The surface that the binder covered on its target, a Rieske domain-containing protein from a Pelagibacterales bacterium, was built from strands, loops and short helices. It was largely nonpolar, with charged side chains scattered through it. Every structure and every change in binding described here came from computation, and nothing was tested at the bench.

Target sequence: MVNSNSNIYKGYNQAKPVGYDKEISHTNFGTPGGEYLRRYWHPVALTSEVSTTPLQIKILGEDLVIFKTTKNKIGLVHKNCPHRRASLVYGKCETNGIRCCYHGWLFSPDGEILETPGEDPDSKQAEQVRKKFKLGAYPIKEFNGIVFAYMGPPEKIPHFLIMMRMKFQIL

Starting binder, a minibinder of 82 residues: GVLAKILREAGFGELDPESDDFRKFMELVLKARRKKFTAQEFIEELKKVFPDKADLIKVSPSEKAKLQKIKLGDNIEAALHQ

In silico complex, binder last:
Amino acid sequence: MVNSNSNIYKGYNQAKPVGYDKEISHTNFGTPGGEYLRRYWHPVALTSEVSTTPLQIKILGEDLVIFKTTKNKIGLVHKNCPHRRASLVYGKCETNGIRCCYHGWLFSPDGEILETPGEDPDSKQAEQVRKKFKLGAYPIKEFNGIVFAYMGPPEKIPHFLIMMRMKFQIL
Amino acid sequence: GVLAKILREAGFGELDPESDDFRKFMELVLKARRKKFTAQEFIEELKKVFPDKADLIKVSPSEKAKLQKIKLGDNIEAALHQ
């Protein structure tokens, strides 16, 4: 099934400028140059370097973590867990996602909250937690030994193969 | 940008995305971001990765001075675009 909900926990909508409490930092994230570049798929890692050991990367000013589940699914997510801002670099890659080291929240490669230890998963409290807390995630594609990511508005995502074949947007 | 112009004129904008040359170019882009190459360092490494294209990579003295001042890191996507 095509993942029609690949943008549910969209990294673009969860991106925050560094120094948000400073007036000028907001312009870096939303500047015309930054928005233009985000409309392309960009190389973010070698496929061979993505493993069940989370890897920190910085792209377009954002601190991110790329990881692989034990079922070989790759996720690219914001570095800080939304619960208590612990770094997911120290998280544990499991079958269905990455588990934060602090309170054990489990996130899918798409940034969905899968487990919040201490909550009944079917409870109204757990549902309210999933509504309140978001982990930004970006779509990825593996191609020619490279992992590419799209960090722009989800509704403007270019078709990956068309972009790669028609225009080499970096050049 | 000056880096993008040099690379386009050397033919790096026309690499087949499915080719080994494209993969090698992207590998260098990733290395340059991670190790925060200057644009001049990127050019020198590019000549080593593609010795058969080294003569196509033409850098004037004024361009070299600009390339030495450009650190790529986080901005490599911008430096490779027009």

The binder's second helix lay across target residues P43 to L46, I146 and F148. The loop before it met target F143 and N144, while the binder's C-terminal region reached target Y36, L37, Y40 and H42. Each round applied swaps to the best design so far and was judged against it.

The first round, V29I/F50L, left predicted affinity about the same. In the second helix, binder V29 had grazed target P43, and the larger isoleucine only brushed P43 and I170. Loop position 50 had no steady hold on the target with either side chain. The starting design was retained.

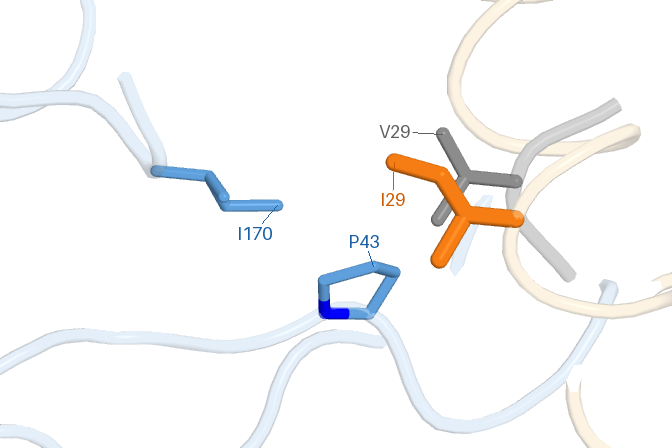
Binder swap V29I near target P43 and I170, with the old side chain gray, the new one orange and target residues blue. Throughout, dashed lines are the polar contacts of just the one model drawn; the text counts only contacts that most of the models share.

With R8F/F25M/R33P, predicted affinity fell steeply. Binder position 8, in the first helix, still rested on target L171, but M25 lost the contact that phenylalanine had made there. Binder R33 had hydrogen-bonded to the backbone of target P43 and lain against I59; proline did neither, and may have distorted the second helix. Binder H81 also left target Y36, L37 and Y40. No single swap could be blamed.

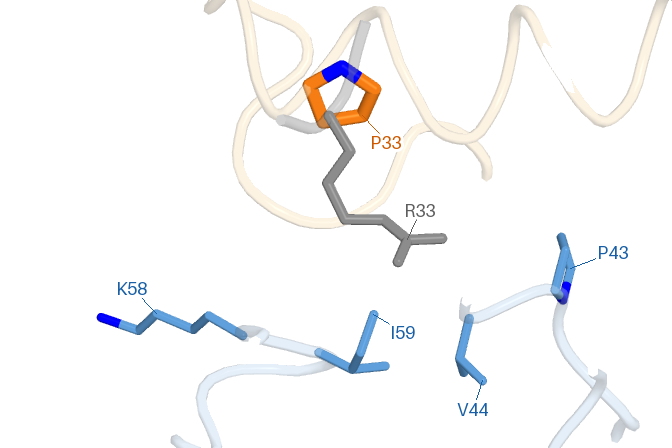
Binder swap R33P with target P43, V44, K58 and I59.

D74N/Q82N made no real difference to predicted affinity and was not kept. In its loop, binder N74 preserved the aspartate's hydrogen bond to the backbone of target G61 but no longer leaned on K58, suggesting that the negative charge was dispensable here. The terminal position 82 had no lasting contact before or after.

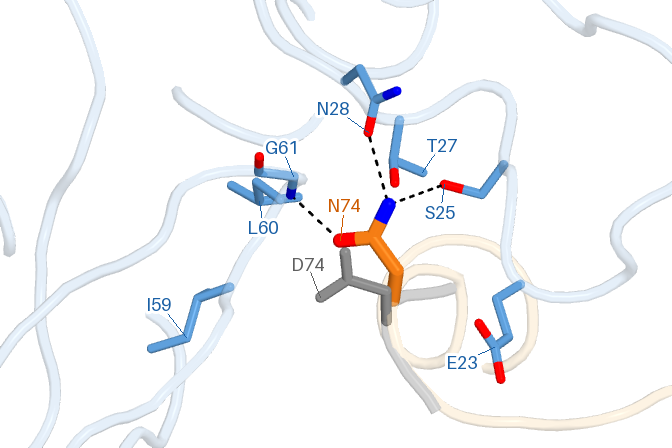
Binder swap D74N with target residues including T27, I59, L60 and G61.

R8N/F22E was expected to be a much weaker binder. Binder position 8 shifted from target L171 to F168. In the second helix, the ring of F22 had nestled against target F148 and M164, whereas glutamate formed a salt bridge with K167. The ion pair was probably a poor exchange for that hydrophobic contact.

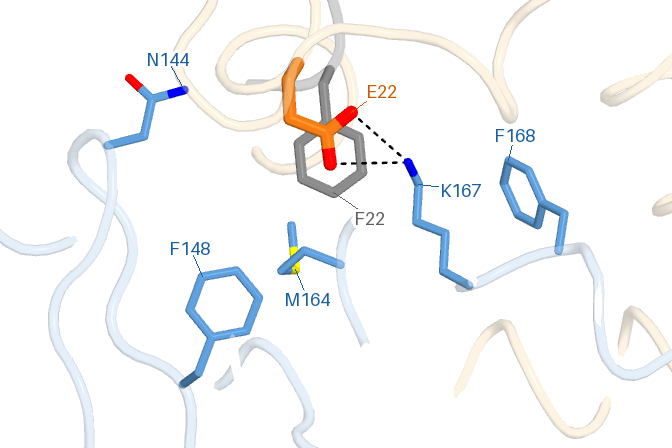
Binder swap F22E with target residues including F148, M164 and K167.

L30R/L80F proved far inferior by the score, and the complex could not be modelled with confidence. Binder L30 had sat against target P43, V44, A45, L46 and I146, while L80, in the sixth helix, had touched I170 and L171. A long, charged arginine would plausibly fit badly in the nonpolar site at position 30, though no reliable structure supported that inference.

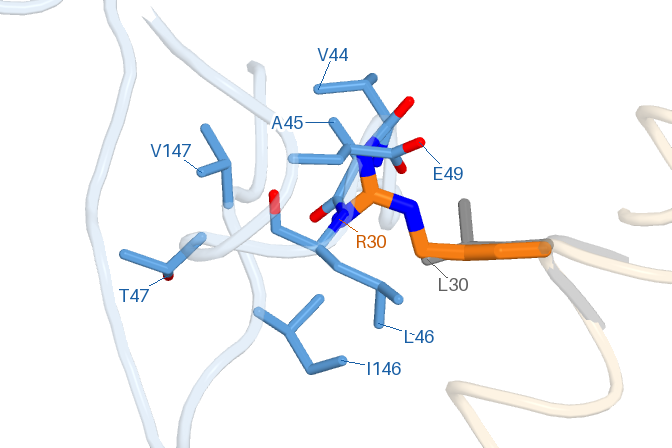
Binder swap L30R, with the variant laid onto the earlier design's pose, near target V44, A45, L46 and I146.

Predicted affinity fell with R33W/A78Y. Binder W33 lay against target V44 and I59 but gave up the arginine's hydrogen bond to the P43 backbone. In the sixth helix, Y78 reached target H26, T27 and L37, where alanine had only skimmed L37. The added aromatic contact apparently did not make up for what was lost, which may have been that polar anchor.

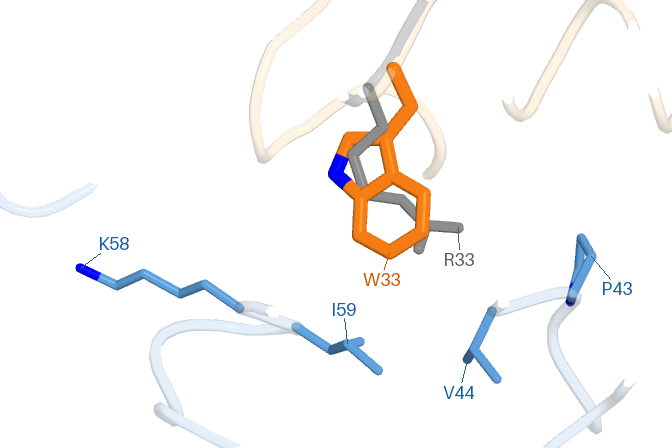
Binder swap R33W with target P43, V44, K58 and I59.

P17Q/S19L/E77D was expected to reduce affinity greatly. Binder P17 had fitted against target F143 and M164 and made a backbone hydrogen bond to N144; glutamine merely grazed R165. L19 kept its own backbone bond to N144, while the shorter D77, in the sixth helix, loosened the contact with target H42. Binder E18 and F22 also lost nearby contacts, so the rigid proline may have been organizing this loop.

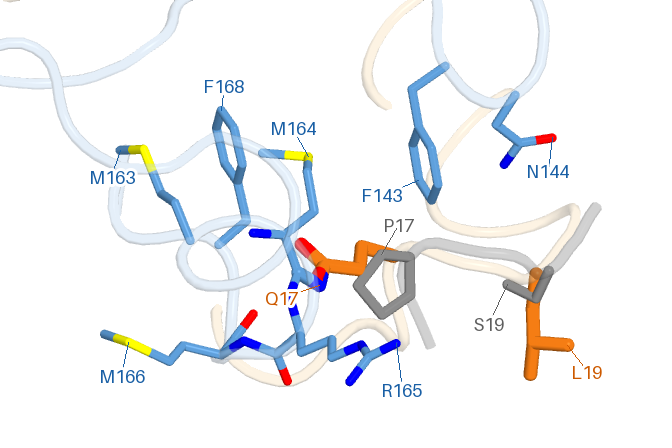
Binder swaps P17Q and S19L with target residues including F143, N144, M164 and R165.

E14Y/D74M/H81M, all in loops, gave a weaker predicted binder. Binder position 14 lost its faint touch on target F168, and M74 lost the K58 contact and the G61 hydrogen bond. H81 had rested against target Y36, L37 and Y40 and hydrogen-bonded to the backbone at Q169 and I170, but methionine found no steady partner. Hydrophobicity alone seemed a poor substitute for these polar side chains.

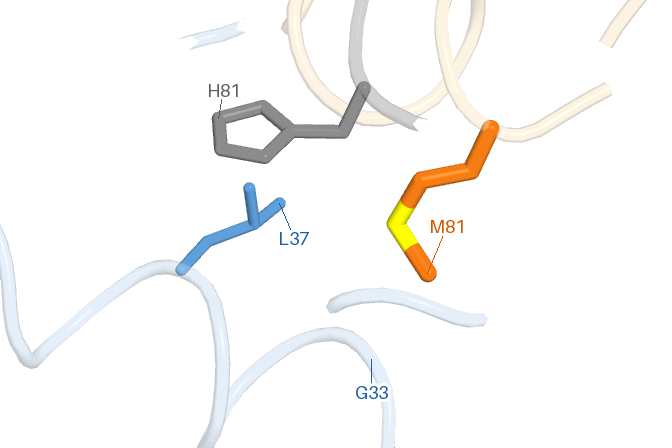
Binder swap H81M, with the old binder laid onto the new pose, near target G33 and L37.

Predicted affinity rose with L30I/Q40M, which became the best design so far. Binder I30 kept the contacts with target P43, V44, A45 and I146 but not L46. Position 40, in the third helix, stayed clear of the target. Elsewhere, binder R23 gained contact with target I146, R34 hydrogen-bonded to the V44 backbone, and D74 formed a salt bridge with K58. Isoleucine's branching may have seated the helix better, although the R34 bond had also appeared in inferior variants and neither swap was tried alone.

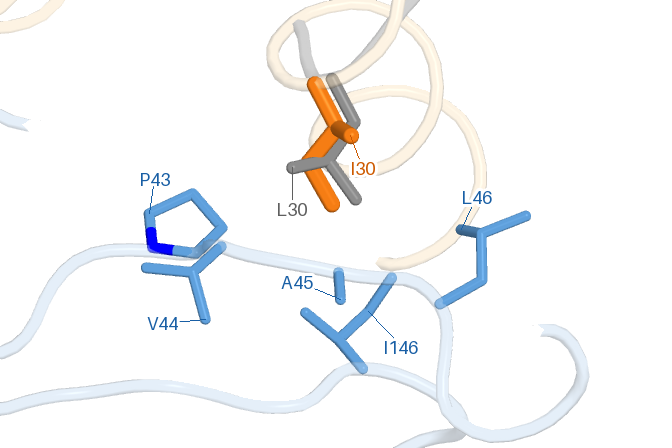
Binder swap L30I with target P43, V44, A45, L46 and I146.

K5R/K36N/K48E was expected to enhance affinity further and was carried forward. These binder positions, in the first helix, a loop and the third helix, had no steady target contact before or after, and binder D74 ceased to rest on target K58. The contacts did not explain the gain; lower positive charge or an effect on the binder's fold might have contributed.

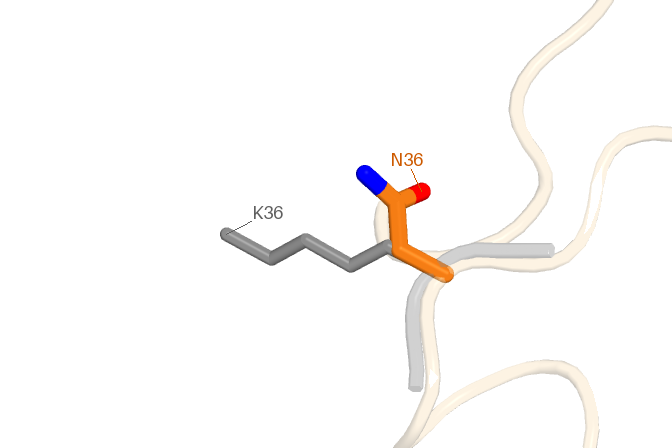
Binder swap K36N, with no target residue close enough to be drawn.

R8N/E27Q was roughly level by the score and was not adopted. Binder R8 now only brushed target L171, whereas asparagine lay against it and hydrogen-bonded to its backbone. In the second helix, Q27 rested on target L46 as glutamate had. This tolerance pointed to F22E as the likelier cause of the fourth round's loss, although the background had since changed.

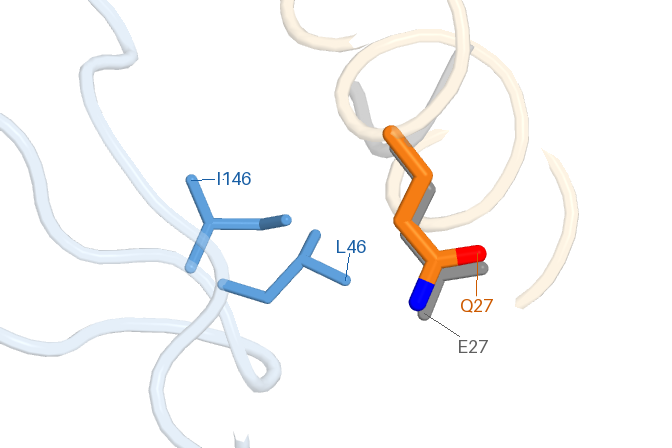
Binder swap E27Q with target L46 and I146.

E27Q/V29A/R34K, all in the second helix, lowered predicted affinity sharply. Binder Q27 again met target L46, and A29 lost the valine's light touch on P43. K34 kept the salt bridge to target E49 but not the arginine's hydrogen bond to the V44 backbone, which binder R33 now contacted. Binder R23 and M26 also lost target I146 and F148, respectively. Since E27Q had been tolerated, the smaller alanine or the loss of arginine's multiple hydrogen-bond donors was the likelier cause.

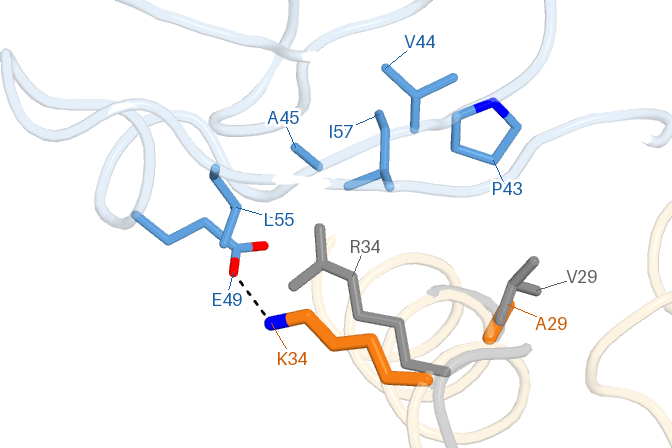
Binder swaps R34K and V29A with target residues including P43, V44, A45 and E49.

D74N/E77R was expected to be a weaker binder. Binder position 74 exchanged a backbone hydrogen bond to target T27 for contact with I24. E77 had lain against target H42 and L60, but arginine moved to L37 and Y40, both of which binder H81 lost. With D74N tolerated in an earlier background, the result suggested that arginine had displaced the histidine.

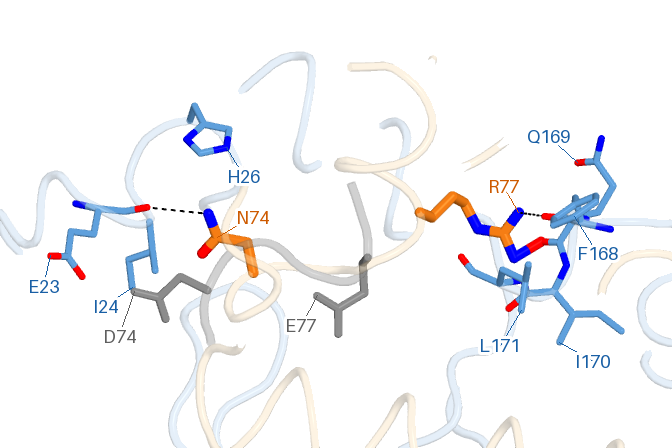
Binder swaps E77R and D74N with target residues including I24, H26, I170 and L171.

For F25M/E27Q/E77Q, predicted affinity fell. Binder position 25 now lacked steady target contact with either side chain, and Q27 stayed on target L46. Q77 gained hydrogen bonds to target H42 and the W41 backbone and touched K167, but left L60, while binder D74 lost its bond to target T27. The new hydrogen bonds brought no net benefit, and the contacts did not single out a cause.

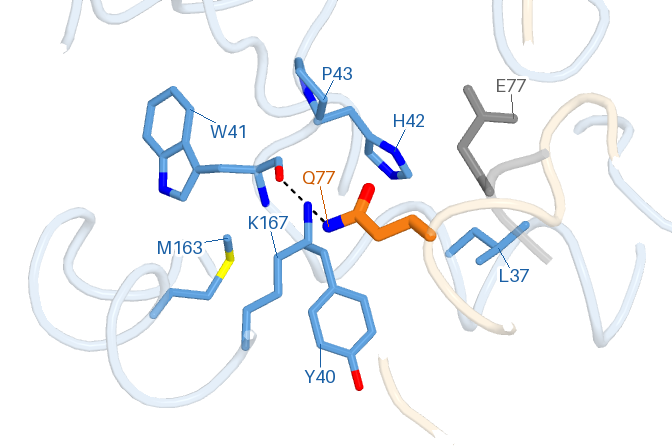
Binder swap E77Q with target residues including W41, H42 and K167.

M26I/L80F was inferior by the score. In the second helix, binder M26 had spanned target P43, I146 and F148; isoleucine kept the first two but traded F148 for F168. Binder F80 pressed against target I170 and L171, where leucine had only grazed L171. Meanwhile, binder E18 lost its salt bridge to target R165, and H81 its hydrogen bond to Y36. Methionine's flexible reach may have suited its site better, or the bulkier F80 may have disturbed its neighbor.

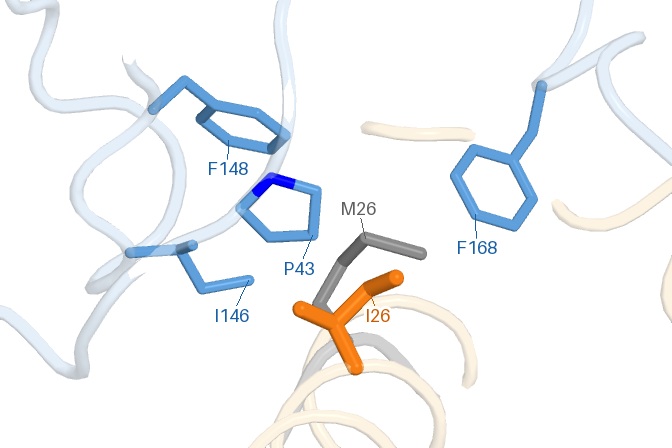
Binder swap M26I with target P43, I146, F148 and F168.

The best design overall came from the tenth round and carried K5R/L30I/K36N/Q40M/K48E. Its interface was modelled with confidence, and it was expected to be a much stronger binder than the start.

Final binder: GVLARILREAGFGELDPESDDFRKFMELVIKARRKNFTAMEFIEELKEVFPDKADLIKVSPSEKAKLQKIKLGDNIEAALHQ

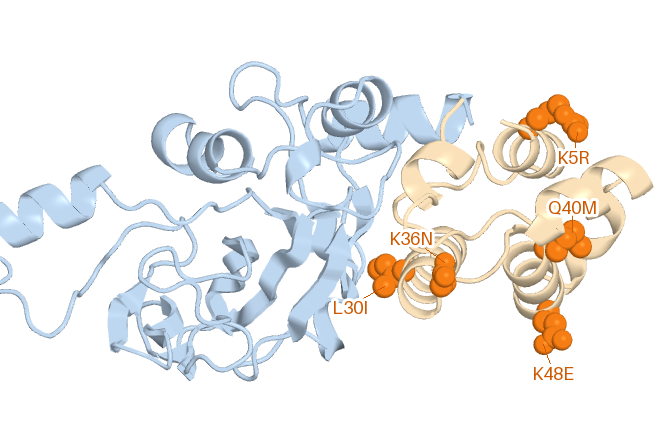
The whole final complex, with the target pale blue, the binder pale orange and side chains that differ from the start as orange spheres.

The predictions favored a nonpolar face on the binder's second helix: aromatic F22 against target F148, flexible M26 across P43, I146 and F148, and branched I30 on P43 to A45 and I146. Beside it, they favored arginines at binder positions 33 and 34, bonding to the target backbone, with R34 also pairing with target E49. At the flanks, they favored binder P17 against target F143 and M164, E77 beside H42 and L60, and H81 among Y36, L37 and Y40.

Because swaps always came in groups, these preferences remained inferences. Binder positions 8 and 27 appeared to accept neutral amides. The changes to avoid, as far as the predictions showed, were charge at positions 22 and 30, proline or tryptophan at 33, and replacements that pulled P17 or H81 away from the target. Extra bulk or a new hydrogen bond did not by itself raise predicted affinity.